# A nanobody against a KaiA C-terminal domain protein, swap by swap

The target was a KaiA C-terminal domain-containing protein from the Bacteroidota/Chlorobiota group, or possibly one domain of it. Its site combined an aspartate-rich helix bearing an exposed tyrosine, a neighbouring strand, nearby loops and a further helical patch.

Target sequence: MTDYRYILSDLKKHLQNKYGNSIKDVILFGSRARGDSMEFSDYDILIVLNTNYSWRDEDKILDLCYDIDLKYNILIDAHLISKNELNTIRGRQPVFINAIKSGIYA

Starting nanobody: ELQLVESGGGLVQAGGSLTVSCAASGFTFDNYTDHWSRQAPGKERELVATISAGGRAKYADTVKGRFTISRDNAKNTLYLQMNSLKPEDTAMYYCARKISGDNSKLYWGQGTQVTVSG

In silico complex, binder last:
Amino acid sequence: MTDYRYILSDLKKHLQNKYGNSIKDVILFGSRARGDSMEFSDYDILIVLNTNYSWRDEDKILDLCYDIDLKYNILIDAHLISKNELNTIRGRQPVFINAIKSGIYA
Amino acid sequence: ELQLVESGGGLVQAGGSLTVSCAASGFTFDNYTDHWSRQAPGKERELVATISAGGRAKYADTVKGRFTISRDNAKNTLYLQMNSLKPEDTAMYYCARKISGDNSKLYWGQGTQVTVSG
Repeated sequence: MTDYRYILSDLKKHLQNKYGNSIKDVILFGSRARGDSMEFSDYDILIVLNTNYSWRDEDKILDLCYDIDLKYNILIDAHLISKNELNTIRGRQPVFINAIKSGIYA
Repeated sequence: ELQLVESGGGLVQAGGSLTVSCAASGFTFDNYTDHWSRQAPGKERELVATISAGGRAKYADTVKGRFTISRDNAKNTLYLQMNSLKPEDTAMYYCARKISGDNSKLYWGQGTQVTVSG
């Protein structure tokens, strides 16, 4: 029903309003990106940051995702990673590799 | 092993109040984001109220000013205080907990029925 492209764009804009250029990419992946989603299933979203971030930053970014959840009546399953983390063992996990390679970018 | 169990639903008159509870068990000490959703027969599930790991509460416009979400970490329990209830609030109410991180997962309870009669 709701156009995921519009939601993804609105999410990125919403995050950038608070974090500016620290927000590098907002990427939809998983079942919603493949078009085989079930009703009320999660929007799997990877948020790539240009800067390192604290747990407080993560908490605030996830809270901003709730604004989008309530606006569109969806559930965002947000994952955060910094650009610096992409070159570490964490960044080599399949969830991050697959999202970056095959996901839909905002 | 991880469980969310809702309770406290029931029949209430329009204009009345009711608190529903969600007991969480088996969760370790992590940063949780929790929410309440509801589903009336023949309707889509509606996100009602959210609470961040830091304790920031947010509400759908349909319940803003009438409902209050809270979390008691000592009792490992999530609450939804519902005031000024309307017949349109009649629904099965579900709590959910999201564990964030690399292996993030959303856990749901089985629901508790709230029926508001006019």

Every structure and binding outcome here came from computational prediction rather than measurement. Each mutant was made from the current lead, the best nanobody so far, and compared with it. Residues are numbered sequentially along each chain, not by an antibody scheme.

## CDR1, CDR2 and the acidic helix

For lysine in place of Ser52 and histidine in place of Lys58, the predicted change in binding was a decrease. In the nanobody's CDR2 loop, Ser52 had rested against the target's Asp63, while Lys52 formed salt bridges with target Asp59 and Asp63. His58, however, gave up the old lysine's bridges to target Asp63 and Asp67. Either swap could have been responsible, and neither was kept.

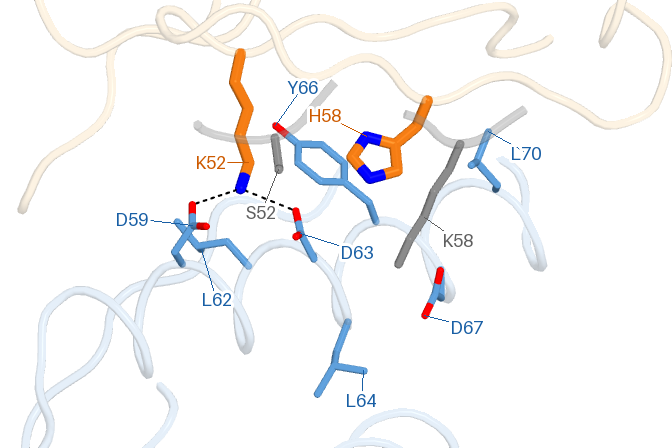
Lysine for Ser52 and histidine for Lys58 near target Asp59, Asp63, Tyr66 and Asp67, with old side chains gray, new ones orange and target residues blue. Throughout, dashed lines are the polar contacts of just the one model drawn; some don't hold up in repeat predictions, and the text doesn't count them.

Valine in place of His35 and lysine in place of Arg56 were predicted to leave binding about unchanged. Val35 lost the histidine's contact with target Leu75, and Lys56 kept the salt bridge to target Asp63 but not to Asp59. Those contacts seemed dispensable, and the start remained the current lead.

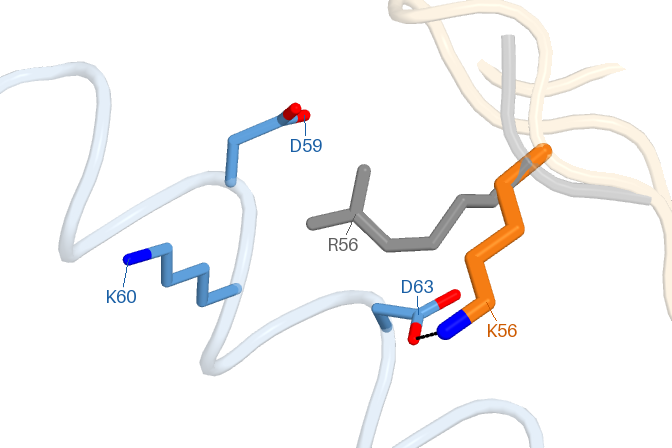
Lysine for Arg56 near target Asp59, Lys60 and Asp63.

The mutant with tryptophan in place of Asp34 and asparagine in place of Ser52 had lower predicted affinity. Position 34, in CDR1, went from grazing target Tyr66 to making no lasting contact, and Asn52 only brushed the helix where serine had packed. The nanobody's Ser104 also lost its hydrogen bond to target Asp77. The pair was dropped.

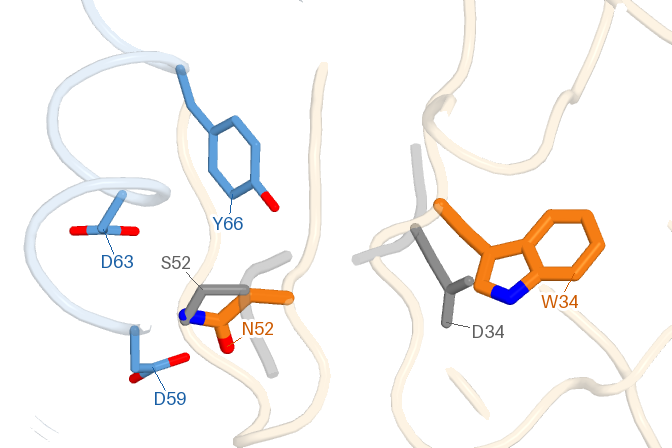
Asparagine for Ser52 and tryptophan for Asp34, with target Asp59, Asp63 and Tyr66.

For tryptophan in place of Tyr59, the prediction was essentially no change. Either aromatic ring merely skimmed the target's Leu70, suggesting a peripheral position, and tyrosine stayed.

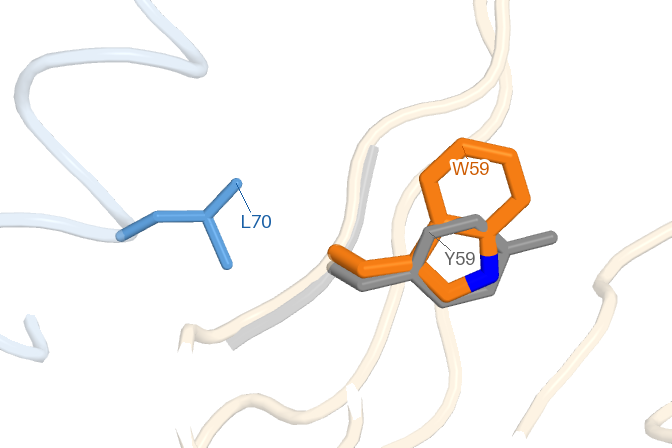
Tryptophan for Tyr59 beside target Leu70.

## Across the helix and the strand

Where valine stood in place of Thr33 and arginine in place of Lys98, modelled affinity climbed. Val33 still lay against target Tyr66, though without threonine's hydrogen bond. In CDR3, Lys98 had simply leaned on the strand's Asp77, whereas Arg98 formed salt bridges with target Asp42 and Asp77. Arginine's broad charged tip can span neighbouring carboxylates, a plausible explanation, although neither swap was tested alone. Both entered the current lead.

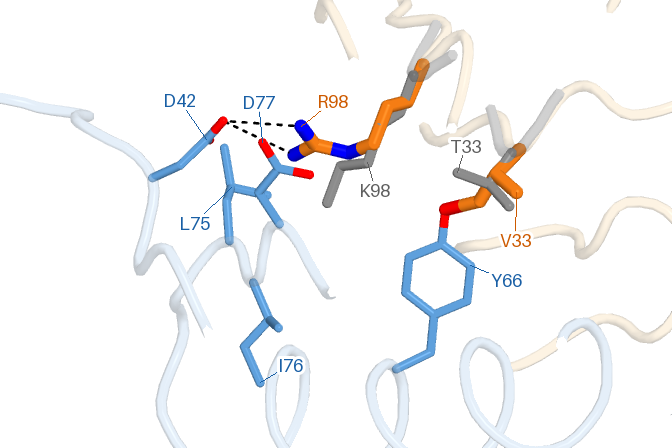
Arginine for Lys98 and valine for Thr33, with target Asp42, Tyr66 and Asp77.

With glycine in place of Ser52, the nanobody was expected to bind more tightly. Serine and glycine each made only glancing contact with target Asp63 and Tyr66, and the nanobody's Lys58 actually lost its bridge to that aspartate. The contacts did not explain the gain, though removing a side chain may have eased the fit against the helix. Gly52 was carried forward.

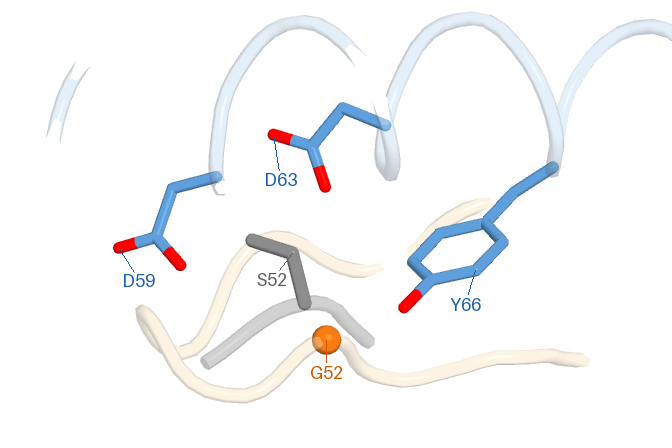
Glycine for Ser52 near target Asp59, Asp63 and Tyr66.

For threonine in place of Ser104 and valine in place of Leu106, the computed change in binding was a large decrease. Thr104 retained the hydrogen bond to target Asp77, and position 106 remained marginal. The nanobody's Arg98, however, traded its bridges to target Asp42 and Asp77 for a pairing with Asp69. Both new side chains branch close to the backbone, and either may have displaced the arginine. Neither was retained.

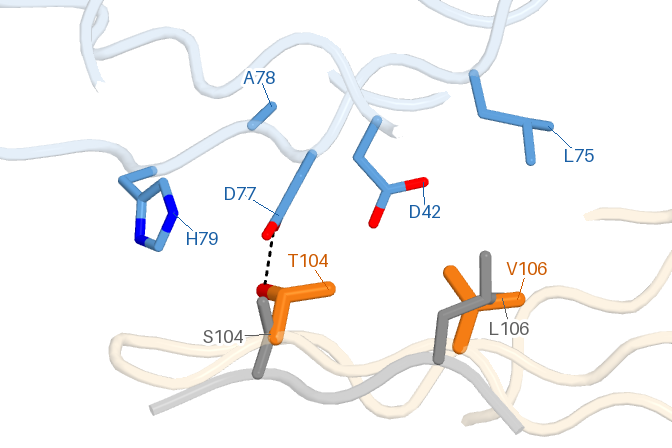
Threonine for Ser104 and valine for Leu106 near target Asp42, Leu75, Asp77 and His79.

Against the current lead, phenylalanine in place of Lys58 and arginine in place of Ser100 were predicted to make a better binder. Phe58 exchanged lysine's salt bridge to target Asp67 for packing against Tyr66 and Leu70, a nonpolar patch suited to an aromatic ring. Ser100 had lacked a stable partner, but Arg100 reached the target's negatively charged Glu58 and Asp59 and lay along its Leu62. Both swaps joined the current lead, their separate contributions unresolved.

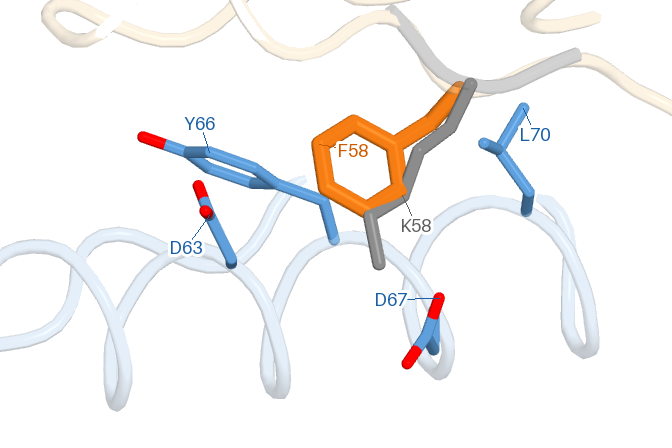
Phenylalanine for Lys58 near target Asp63, Tyr66, Asp67 and Leu70.

## Around the target's Tyr66

The mutant with aspartate in place of Thr50 had far lower predicted affinity and was set aside. Threonine had sat against target Tyr66, but the mutant could not be placed reliably, so its contacts were unknown. Repulsion from the acidic helix was a reasonable guess.

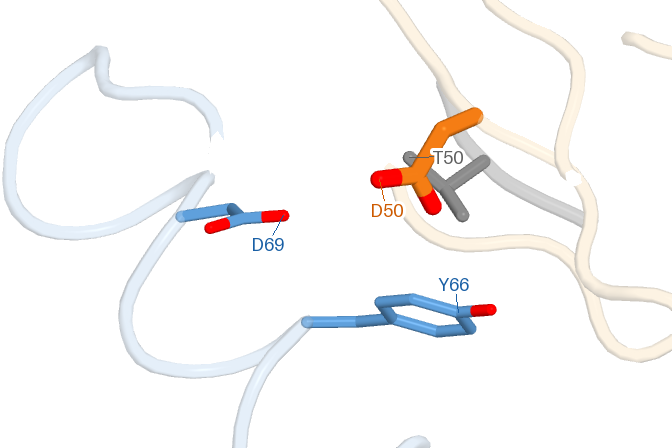
Aspartate for Thr50, with target Tyr66 and Asp69.

For leucine in place of Val33, the prediction was a large loss. Both residues packed against target Tyr66, so the contacts offered no clear cause. The longer leucine may have been too large for a space that accommodated valine or threonine. Valine stayed.

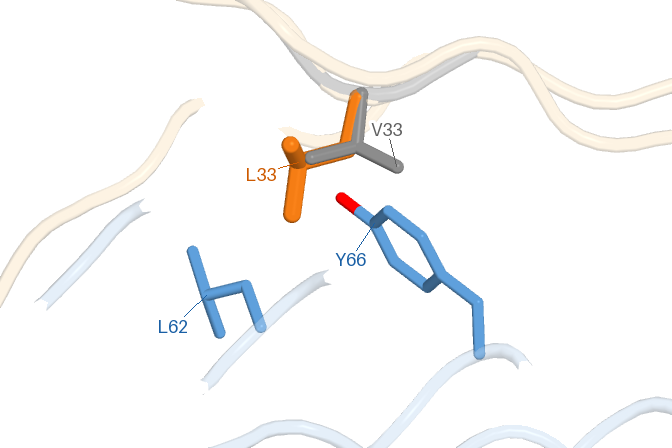
Leucine for Val33 near target Leu62 and Tyr66.

Where tyrosine stood in place of Gly52, modelled affinity fell steeply. Glycine had hardly touched the target, while Tyr52 pressed against its Tyr66 and hydrogen-bonded to its Leu62 backbone. Yet the nanobody's Leu47 came away from target Leu70, and its Arg100 lost the bridge to target Asp59. The bulky ring probably won local contacts at the expense of the wider fit, and glycine stayed.

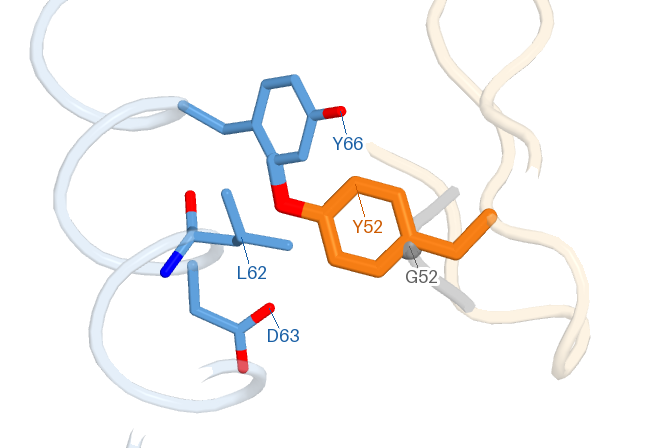
Tyrosine for Gly52 near target Leu62, Asp63 and Tyr66.

With asparagine in place of Arg56, the nanobody was expected to bind about as tightly. In the current lead, arginine only grazed target Asp63. Asparagine hydrogen-bonded to it, but such bonds often do little more than replace bonds to water. The swap was not adopted.

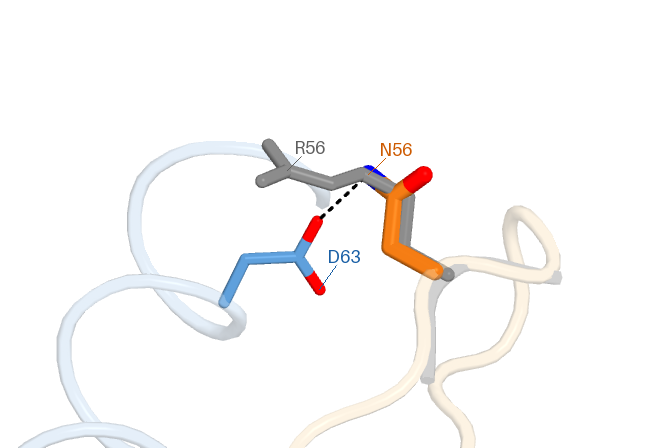
Asparagine for Arg56 beside target Asp63.

## The CDR3 and CDR2 contacts

For arginine in place of Phe58 and tyrosine in place of Arg98, the predicted change in binding was a sharp decrease. Arg58 bridged to target Asp67 but abandoned the ring's packing against Tyr66 and Leu70. Tyr98 offered target Asp42 and Asp77 hydrogen bonds instead of salt bridges, leaving their charge without its former partner. Both regions may have suffered, and the current lead stood.

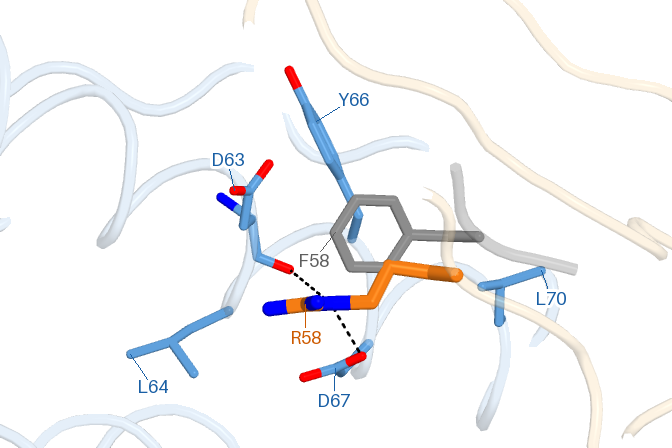
Arginine for Phe58 near target Asp63, Tyr66, Asp67 and Leu70.

Serine in place of Gly52 and proline in place of Asp102 were predicted to leave an equally good binder. Ser52 settled against target Tyr66, which glycine had only skimmed. Asp102 had made a salt bridge to target Arg90, a hydrogen bond to Gln93 and contact with Phe96, whereas proline just brushed Gln93. The contacts did not explain why this cost so little. Neither swap was carried forward.

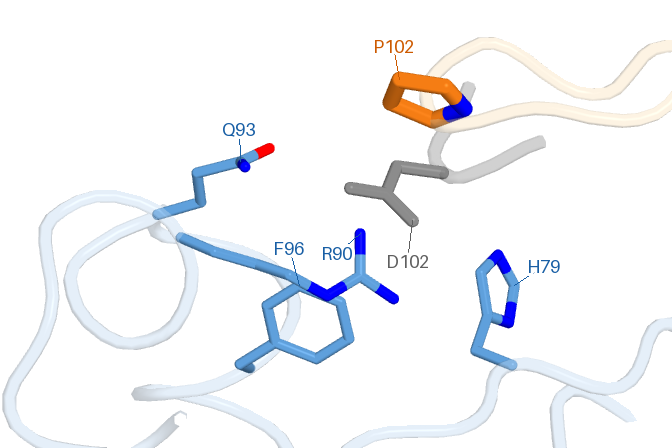
Proline for Asp102 near target Arg90, Gln93 and Phe96.

The mutant with glycine in place of Asp102 had lower computed affinity and was dropped. Glycine lost the same contacts with target Arg90, Gln93 and Phe96. Since the proline mutant had managed without them, added loop flexibility may have mattered too, although that mutant also differed at position 52.

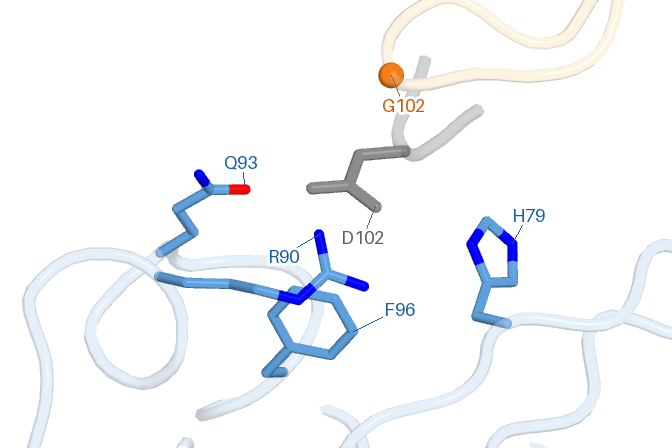
Glycine for Asp102 near target Arg90, Gln93 and Phe96.

For glutamate in place of Thr50 and leucine in place of Asp102, the prediction was a loss. Glu50 kept contact with target Tyr66 but brought its negative charge close to the target's Asp69. Leu102 replaced aspartate's polar interactions with nonpolar packing against target Val95 and Phe96. Repulsion would fit the earlier Asp50 result, though leucine's share was unknown. The current lead stayed.

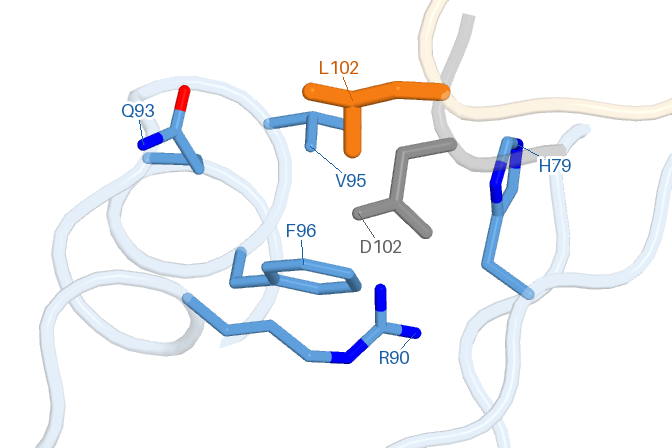
Leucine for Asp102 near target Arg90, Gln93, Val95 and Phe96.

Where leucine stood in place of Phe58 and glycine in place of Ser104, predicted affinity dropped a long way. Leu58 still reached target Tyr66 and Leu70, but without a flat aromatic face, and Gly104 lacked the hydroxyl that had bonded to target Asp77. Either could have mattered, and neither swap was kept.

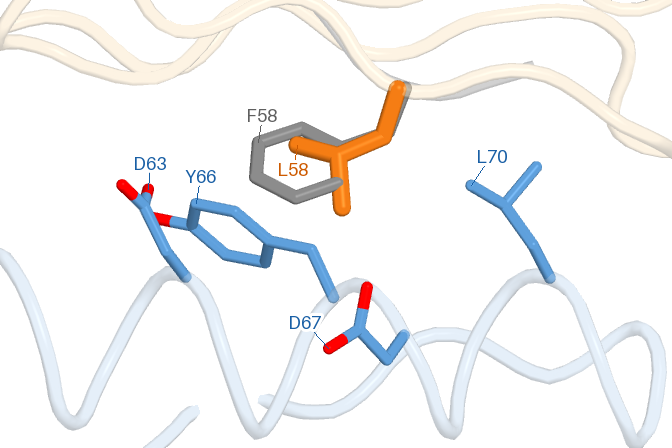
Leucine for Phe58 near target Tyr66, Asp67 and Leu70.

With tyrosine in place of Arg98 and isoleucine in place of Gly101, the nanobody was expected to bind much less tightly. Tyr98 hydrogen-bonded to target Asp77 but could not replace arginine's salt bridges, and Ile101 lost glycine's faint contact with target His79. The nanobody's Arg100 and Asp102 also lost their respective bridges to target Asp59 and Arg90, suggesting a shift across CDR3. This pair was also set aside.

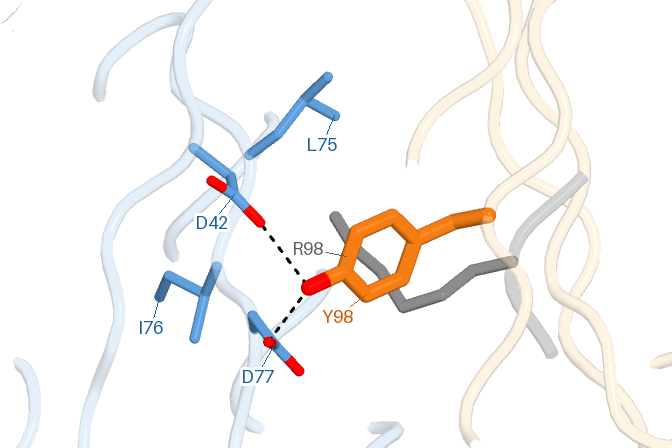
Tyrosine for Arg98 near target Asp42, Leu75 and Asp77.

## The whole interface

The best design overall carried Val33, Gly52, Phe58, Arg98 and Arg100, and was predicted to bind far better than the start, with a confidently modelled interface.

Final nanobody: ELQLVESGGGLVQAGGSLTVSCAASGFTFDNYVDHWSRQAPGKERELVATIGAGGRAFYADTVKGRFTISRDNAKNTLYLQMNSLKPEDTAMYYCARRIRGDNSKLYWGQGTQVTVSG

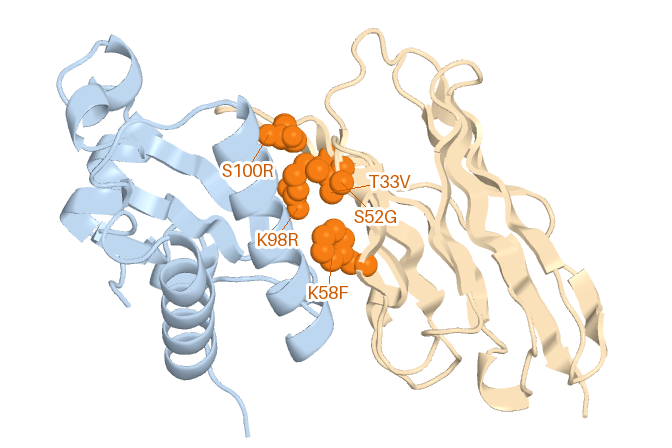
The final complex, with the target pale blue, the nanobody pale orange and side chains that differ from the start as orange spheres.

The predictions favored a snug, largely nonpolar cover for the target's Tyr66 and Leu70: compact valine at nanobody position 33, uncharged threonine at 50 and an aromatic ring at 58, with little or no side chain at 52. Beside these, the framework's Arg45, Leu47 and Trp108 met the target's loops around Phe40, Asn73 and Leu75, though they were never varied.

In CDR3, the predictions favored arginines that reached clustered acids, with Arg98 facing target Asp42 and Asp77, and Arg100 facing target Glu58 and Asp59. Ser104 supplied a small hydrogen-bonding partner for the strand. Asp102 complemented target Arg90, although a mutant with proline there held level. Nanobody positions 35, 56 and 59 tolerated the swaps tried.

The things to avoid, by these predictions, were extra bulk at nanobody positions 33 and 52, negative charge at 50, glycine at 102, and combinations that removed the ring at 58 or separated Arg98 from its acidic partners.